# Swapping nanobody residues against a Gordonia cupin

The target is the Cupin 2 conserved barrel domain-containing protein from Gordonia, or possibly one domain of it.

Target: MTARASNVAEWTEVGGLDAIEDGPRADRPLVKVEAREDGVTVVRIAFTGGQRMPDHQAAQPILIMGQHGRVEVNIAGTAVAVTPGRAVHIAANVRHELSAQDAASVTLLVLNSAEA

Starting nanobody (numbered sequentially): QVQLQESGGGLVQAGGSLRLSCAASGGNFERYSMGWFRQAPGKEREFVAASIGLINLMYYADSVRGRFTISRDNAKNTVYLEMNSLKPEDTAVYYCAAVKSDDLYALRAEDYDFWGQGTQVTVSS

Folding the sequences together gives this model.
């Protein structure tokens, strides 16, 4: 098997990760894939006040990075505040939920490990 | 055009466990978000759990948090619901559902296009 396909991009710019407006609906947050790359999937999660992503987990390790405002991440009963400049790493299959009292956004990186 | 068939329902004592299966055919299974819903007599169909898209985000309703586990096996085109610590309140017909969508927040029945016929779960006290 060849190690790589022709035409695979070597780099990709991803913008708009802190955006909130036009994303969340009145009844649910925005949870949208913004890029799918080798080794990582980039997801924008955006909230209006009072919204949440209920209990969930990913099959791969993830990194949740603050982009705007404050998102509360509850991990196995422990609450972690994620704001700009802060992040939390969560191992595969570890359950968590996210909530926001006010408008907020985070970037979720789904990490594909070559050694998993 | 995906078709869905649930199995694994039955009668179980409170505190017991069951594993539901939903076999999918007629589509590219990997590209579908898969959900489990349930409907008790006289009630609206309610969300239970979902396995969303290629990144396989797994969501759970508050009422089943910590007790139920959704998983999927793309090689077998099957999604599972492992139900532990069952309560009489979990008694319902359980439905498997599927949708092909870029929206990774598919947690309501109206978000889903394809449905199985359901499997009965009865939890006795």
């Amino acid at each position: 098997m060849t190690a790589r396909a022709s035409n695979v991009a070597e780099w990709t710019e991803v913008g708009g990760l802190d955006a909130i407006e036009d994303g969340p609906r009145a009844d649910r947050p925005l949870v949208k894939v913004e890029a799918r790359e080798d080794g990582v999937t980039v997801v924008r999660i955006a909230f209006t006040g009072g919204q949440r992503m209920p209990d969930h987990q990913a099959a791969q390790p993830i990194l949740i990075m603050g982009q705007h405002g404050r998102v509360e991440v509850n991990i196995a009963g422990t609450a972690v505040a994620v704001t700009p400049g802060r992040a939390v790493h969560i191992a595969a299959n570890v359950r968590h939920e996210l909530s926001a009292q006010d408008a907020a956004s985070v970037t979720l990186l789904v990490l594909n490990s070559a050694e998993a | 055009q995906v078709q869905l068939q649930e199995s694994g329902g039955g009668l179980v004592q409170a505190g017991g466990s069951l594993r539901l299966s939903c076999a999918a055919s007629g589509g590219n299974f990997e590209r579908y978000s898969m959900g489990w819903f349930r409907q008790a007599p006289g009630k609206e169909r309610e969300f239970v759990a979902a396995s969303i898209g290629l990144i396989n985000l797994m969501y759970y309703a508050d009422s089943v948090r910590g007790r139920f586990t959704i998983s999927r096996d793309n090689a077998k085109n099957t999604v599972y619901l492992e139900m532990n610590s069952l309560k009489p309140e979990d008694t319902a017909v359980y439905y498997c559902a599927a949708v092909k969508s870029d929206d990774l927040y598919a947690l309501r029945a109206e978000d889903y296009d394809f449905w199985g016929q359901g499997t009965q779960v009865t939890v006795s006290s």

All structures and binding outcomes here are computer predictions, not measurements.

## Variant 1

Ile55His + Tyr105Phe changed two nanobody loops. Ile55 (CDR2) touched target Thr41 and Val110, while Tyr105 (CDR3) lay against target Arg28, Pro29, Val31 and Pro54 and hydrogen-bonded to Arg52's backbone.

Computed binding went down sharply, with no reliable pose. Histidine's polarity or the missing tyrosine hydroxyl could have contributed.

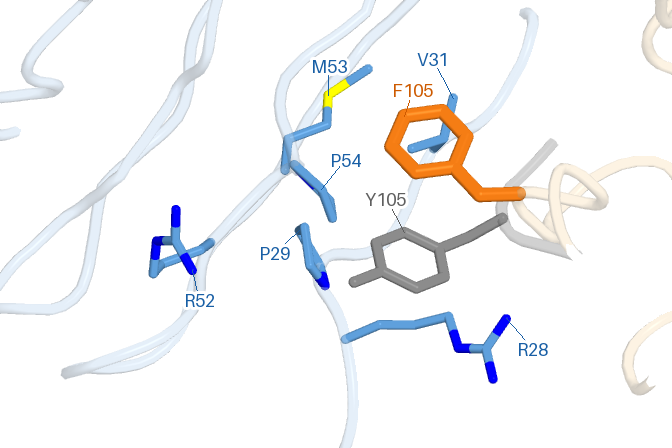
Tyr105Phe near target Arg28, Val31 and Arg52, with the old side chain gray, the new orange and target residues blue. Throughout, dashed lines are the polar contacts of just the one model drawn; the description keeps to bonds found in a majority of the models.

## Variant 2

Leu107Gln + Asp111Val replaced CDR3's contact with target Pro54 and a salt bridge to target Arg28.

The variant ranked lower. Gln107 only grazed Pro54 and Val111 made no lasting contact, so losing the charge pair probably hurt.

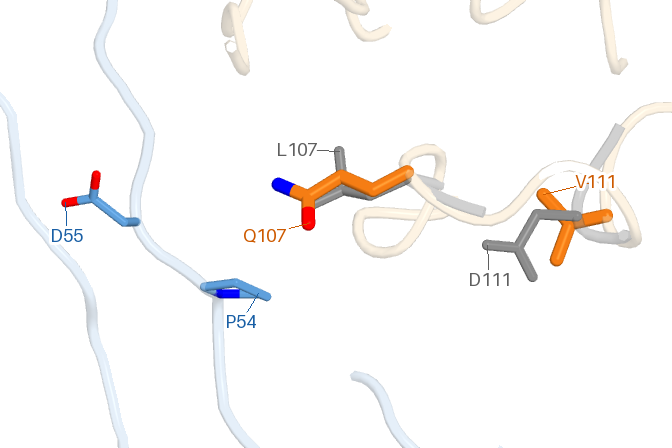
Leu107Gln + Asp111Val near target Pro54 and Asp55, with the old binder superimposed on the new pose.

## Variant 3

Met58His + Tyr59Glu altered CDR2. Met58 paired backbones with target Gln57 and touched Ala58 and Ala59; Tyr59 rested on target Pro54 and His56.

The modelled interface deteriorated badly, leaving no trustworthy pose. Glutamate may have suited this spot poorly, offering no ring and bringing negative charge near target Asp55.

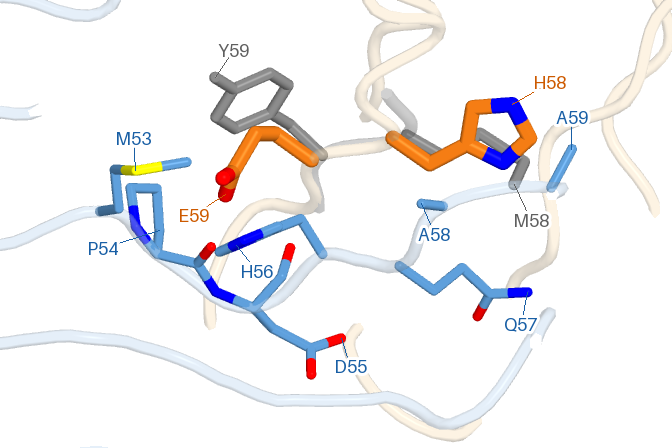
Met58His + Tyr59Glu on the earlier pose, beside target Pro54 through Ala59.

## Variant 4

In Arg31Asp + Gly53Tyr + Leu104Pro + Glu110Ser, only Leu104 had steady contacts, touching target Val31 and Val33 and bonding to Val31's backbone.

Predicted binding was weaker. Pro104, which lacks an amide hydrogen, kept only the Val31 packing. The other new residues made no steady contacts, and the cause remained uncertain.

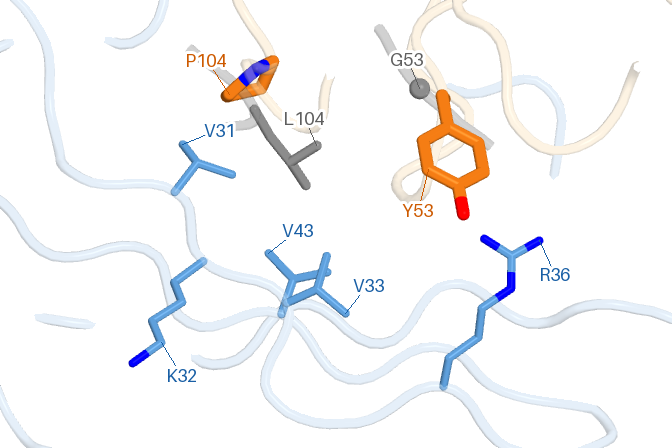
Leu104Pro and Gly53Tyr near target Val31, Val33 and Arg36.

## Variant 5

Leu104Tyr + Tyr105Gly changed the CDR3 pair covering target Arg28, Pro29, Val31, Val33 and Pro54.

Computed binding went up, making this the current lead. Tyr104 touched Val31, and Gly105's backbone bonded to target Arg25. Several contacts vanished and binder Arg108 ended up near the like-charged Arg25, so the contacts did not explain the gain.

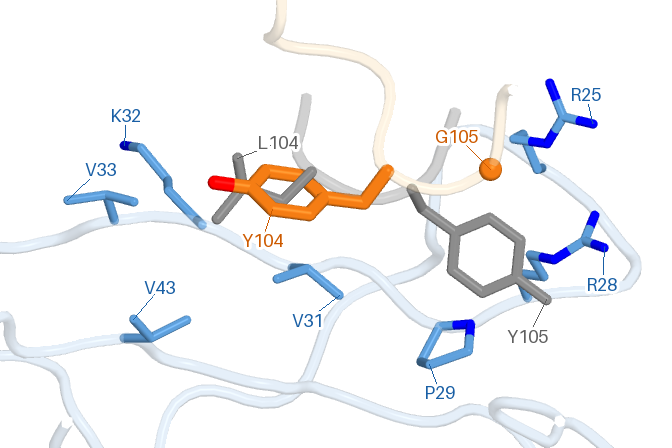
Tyr105Gly + Leu104Tyr near target Arg25, Arg28 and Val31.

## Variant 6

Next came Ile55Val + Leu57Phe + Gly105Ile + Arg108Glu. Ile55 touched target Thr41, Val43 and Val110, and Leu57 touched target His56. Gly105 and Arg108 both sat by target Arg25.

This was predicted to bind much more tightly and became the current lead. Phe57 nestled among target Met53, His56, Ala58 and Leu108. Ile105 met target Val31 and Met53, bonding to Arg28 through its backbone, while Val55 made only light contacts. Fuller hydrophobic packing and relief of Arg108's repulsion probably helped, though no swap was isolated.

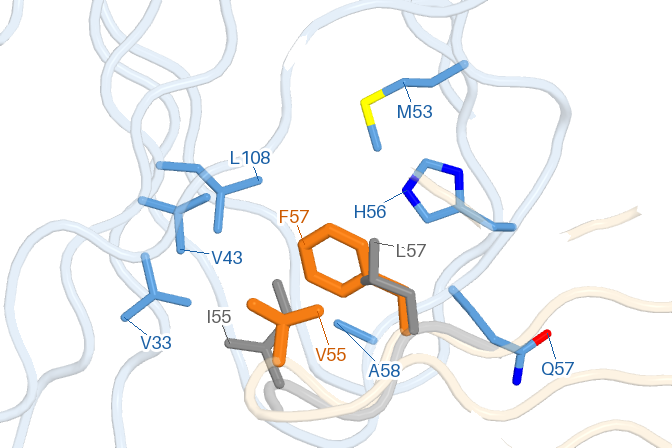
Leu57Phe and Ile55Val near target Val43, Met53, His56 and Leu108.

## Variant 7

Leu54Asp + Tyr104Leu + Ile105Thr + Leu107Asn followed. On the target, Leu54 touched Val33 and Arg36, Tyr104 touched Pro24 and Arg25, Ile105 touched Val31 and Met53, and Leu107 touched Pro54.

The set was predicted to be damaging. Asp54 paired with Arg36 as binder Glu30 lost that bridge, Leu104 shifted to Val31, Thr105 lost Met53, and Asn107 bonded to Arg25. The new polar links apparently could not replace the lost packing.

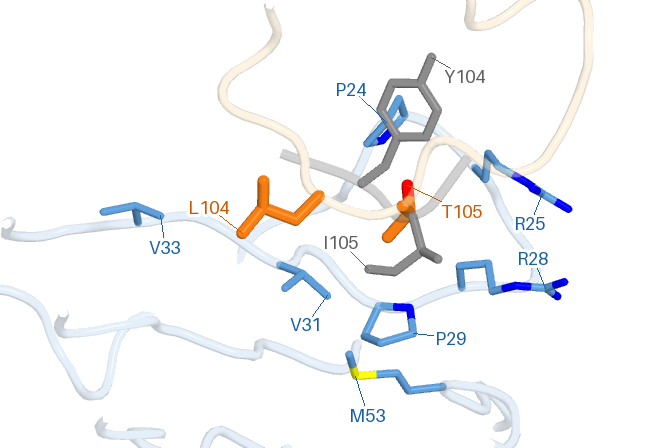
Ile105Thr and Tyr104Leu near target Pro24, Arg25, Val31 and Met53.

## Variant 8

In Glu30Arg + Asn56Ser + Phe57Tyr + Tyr104Phe, Glu30 (CDR1) had bridged to target Arg36, and Asn56 had brushed target Gln57 through Ala59. Phe57 occupied the target's Met53 pocket, and Tyr104 lay on target Pro24 and Arg25.

Computed binding went down. Both rings kept their partners and Ser56 paired backbones with Ala59, but Arg30 now faced Arg36, a plausible source of repulsion.

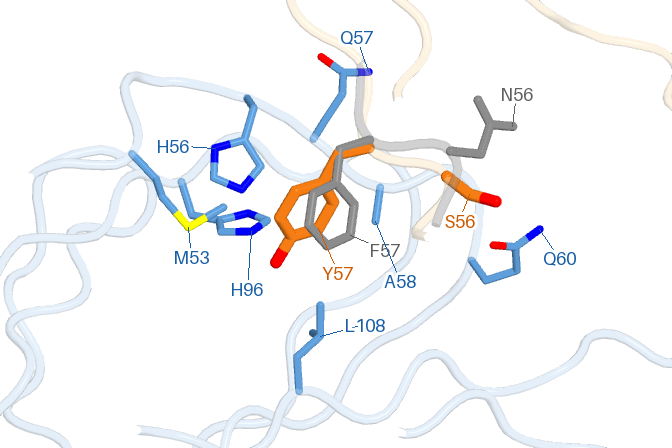
Phe57Tyr + Asn56Ser near target Met53, His56 and Ala58.

## Variant 9

Glu30Ser + Met58Leu + Tyr104Leu + Ala106Leu replaced residues contacting, respectively, target Arg36, Gln57 through Ala59, Pro24 and Arg25, and, faintly, Arg28.

It ranked far lower. Ser30 lost the bridge, Leu58 held only Gln57, Leu104 moved to target Val31, Val33 and Val43, and Leu106 added little. The separate losses probably accumulated.

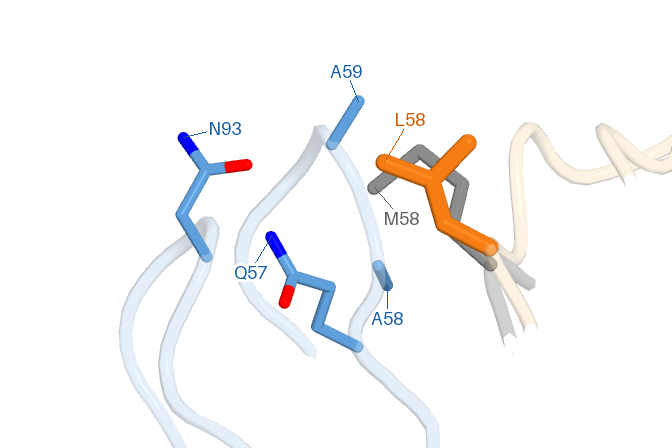
Met58Leu beside target Gln57, Ala58 and Ala59.

## Variant 10

Leu54Phe + Asp103Thr + Tyr104Leu + Ile105Asn included Asp103, which touched target Pro24 and Leu30 and paired backbones with Val31. Leu54 lay on target Val33 and Arg36, Tyr104 on Pro24 and Arg25, and Ile105 on Val31 and Met53.

Predicted binding was much weaker. Phe54 kept its partners, but Thr103 lost the backbone pairing, Leu104 merely grazed Val31, and polar Asn105 left the hydrophobic patch. CDR3's grip had probably loosened.

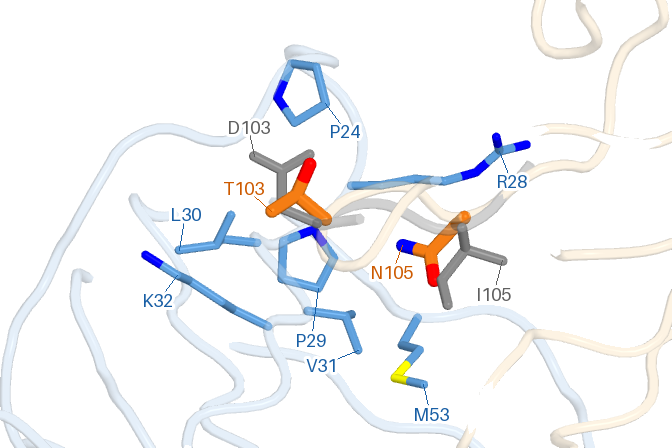
Asp103Thr + Ile105Asn near target Leu30, Val31 and Met53.

## Variant 11

Leu107Glu alone replaced the CDR3 leucine resting on target Pro54.

The swap was predicted to be very damaging. Glu107 bridged to target Arg28, but binder Asp111 lost its own bridge there, and binder Tyr59 lost its hydrogen bond to target His56. The added acid seemingly competed for an occupied partner and disturbed its surroundings.

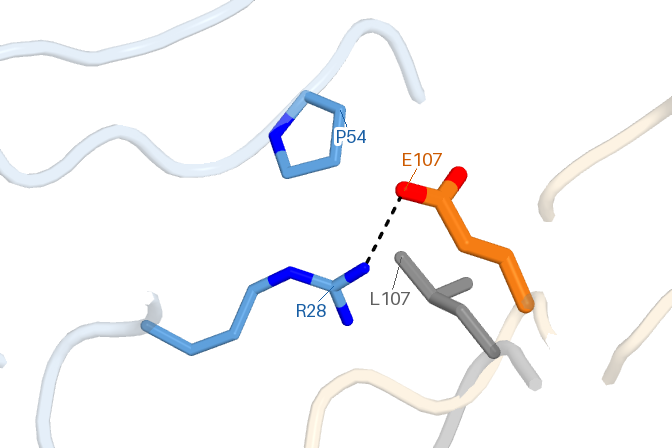
Leu107Glu with target Arg28 and Pro54.

## Variant 12

Val55Ile + Phe57Ile + Tyr59Leu + Leu107Pro came next. Val55 skimmed target Val33, Val43 and Val110, and Phe57 filled the Met53 pocket. Tyr59 covered target Pro54 through His56, and Leu107 shared Pro54.

Computed binding fell steeply, and no dependable pose emerged. Removing both CDR2 rings was a likely cause, though proline could also have distorted CDR3.

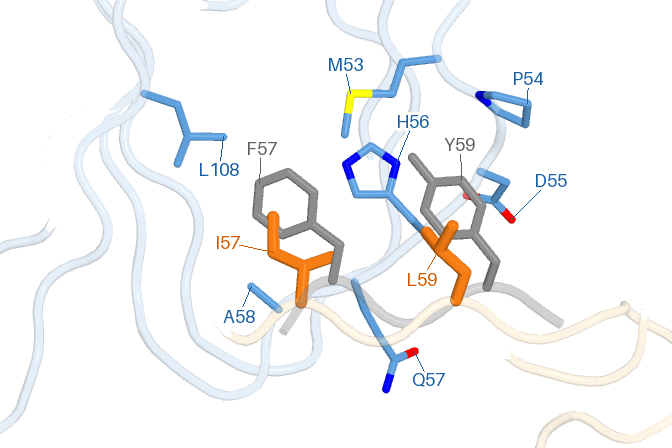
Phe57Ile + Tyr59Leu near target Met53, Pro54 and His56.

## Variant 13

Asp102Lys reversed a CDR3 charge in light contact with target Val31, Lys32 and Val33.

The modelled interface improved, and this became the current lead. Lys102 only grazed Val31, but binder Asp103 gained target Lys32, Val55 gained target Val110, and framework Arg65 settled against target Asp55. The benefit was probably indirect.

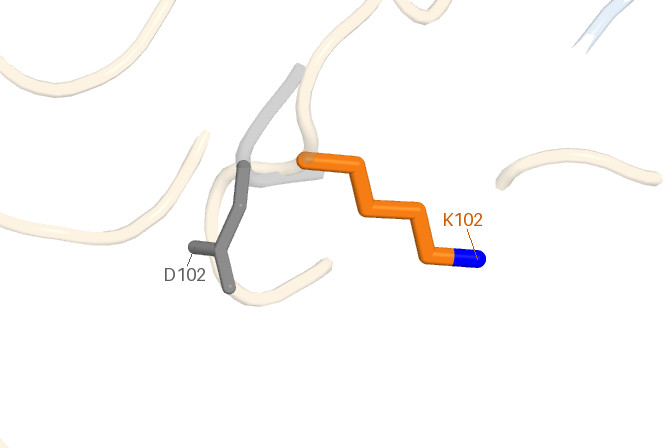
Asp102Lys, with no target residue close enough to draw.

## Variant 14

Phe57Tyr + Met58Leu revisited Phe57 in the target's Met53 pocket and Met58 along target Gln57 through Ala59.

The pair ranked lower. Tyr57 kept its partners and added target Ile62, while Leu58 again lost both alanines. Branched leucine may have fitted less well than flexible methionine, or the hydroxyl may have been costly to bury.

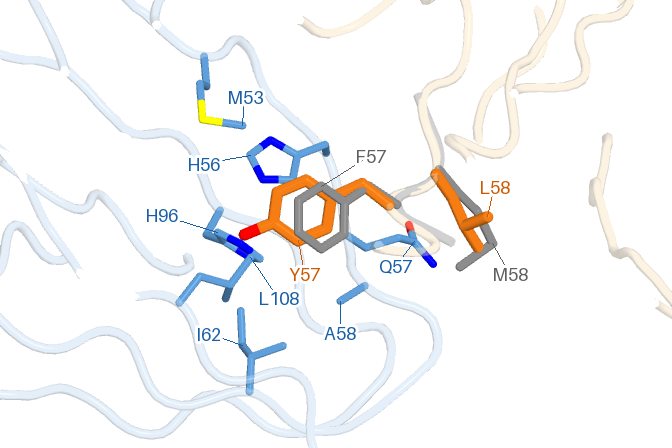
Phe57Tyr + Met58Leu near target Met53, Gln57, Ala58 and Ile62.

## Variant 15

Arg31Tyr changed a CDR1 residue without steady target contacts.

Computed binding was about the same, and the current lead stayed. Tyr31 just reached target Arg36, suggesting a peripheral position.

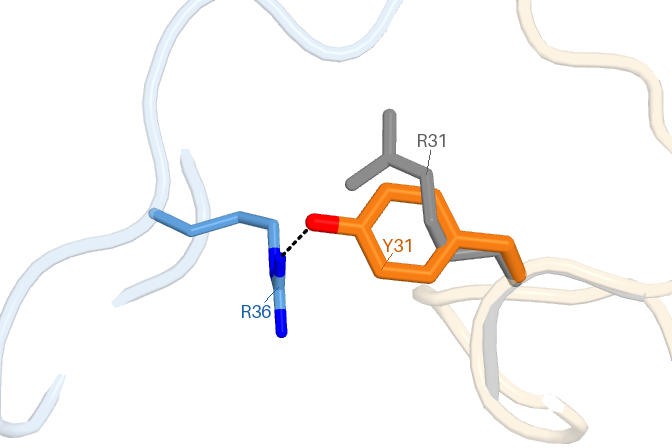
Arg31Tyr near target Arg36.

## Variant 16

Asp111Glu lengthened the CDR3 acid bridging target Arg25 and Arg28.

It was predicted to be tolerated, without displacing the current lead. Both bridges survived, so charge apparently mattered more than length.

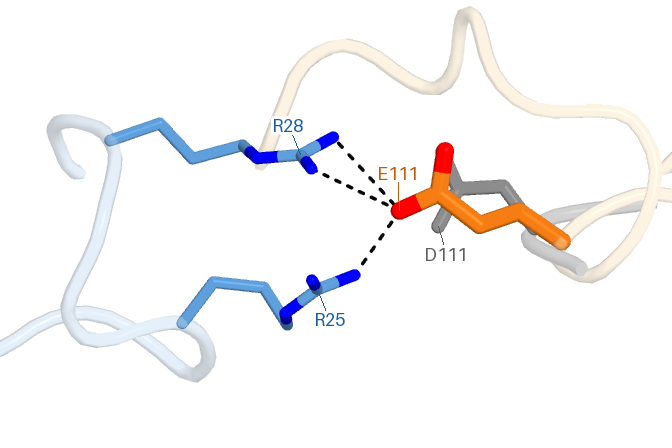
Asp111Glu with target Arg25 and Arg28.

## Variant 17

Val99Thr + Tyr104Leu combined a CDR3 residue lacking steady contacts with the ring lying on target Pro24, Arg25 and Arg28.

The variant was predicted to bind far more weakly. Thr99 stayed clear of the target, while Leu104 left that loop for target Val31. Losing the ring's stacking was the likelier cause, although Thr99 could have altered CDR3's shape.

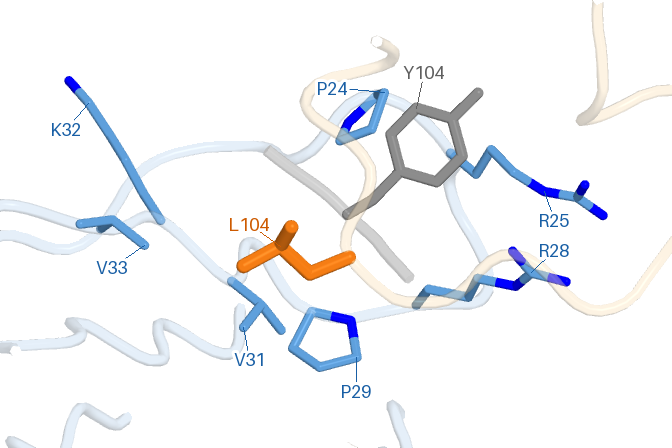
Tyr104Leu near target Pro24, Arg25, Arg28 and Val31.

## The final design and what the target wants

Variant 13 was best overall, ranking far higher than the start, with a confidently predicted interface. It carried Ile55Val + Leu57Phe + Asp102Lys + Leu104Tyr + Tyr105Ile + Arg108Glu.

Final nanobody: QVQLQESGGGLVQAGGSLRLSCAASGGNFERYSMGWFRQAPGKEREFVAASIGLVNFMYYADSVRGRFTISRDNAKNTVYLEMNSLKPEDTAVYYCAAVKSKDYIALEAEDYDFWGQGTQVTVSS

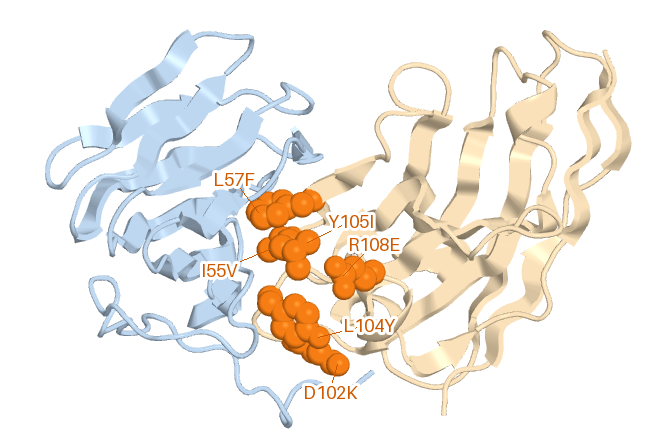
The final complex, with the target pale blue, the binder pale orange and changed side chains as orange spheres.

In CDR2, the predictions favored Phe57 among target Met53, His56, Ala58 and Leu108, Met58 along target Gln57 through Ala59, and Tyr59 against target Pro54 and His56. In CDR3, they favored Asp103 pairing backbones with target Val31, an aromatic at 104 against the target's Pro24 loop, and hydrophobic Ile105 on target Val31 and Met53. Lysine outranked aspartate at 102.

They also favored acids facing the target's arginines: binder Glu30 for Arg36, and Glu108 plus either acid at 111 for Arg25 and Arg28.

The predictions argued against glutamate at 107, despite its salt bridge. Within combined swaps, they also disfavored removing the CDR2 rings, leucine at 58, polar residues in place of Ile105, and leucine at 104 once tyrosine had settled there.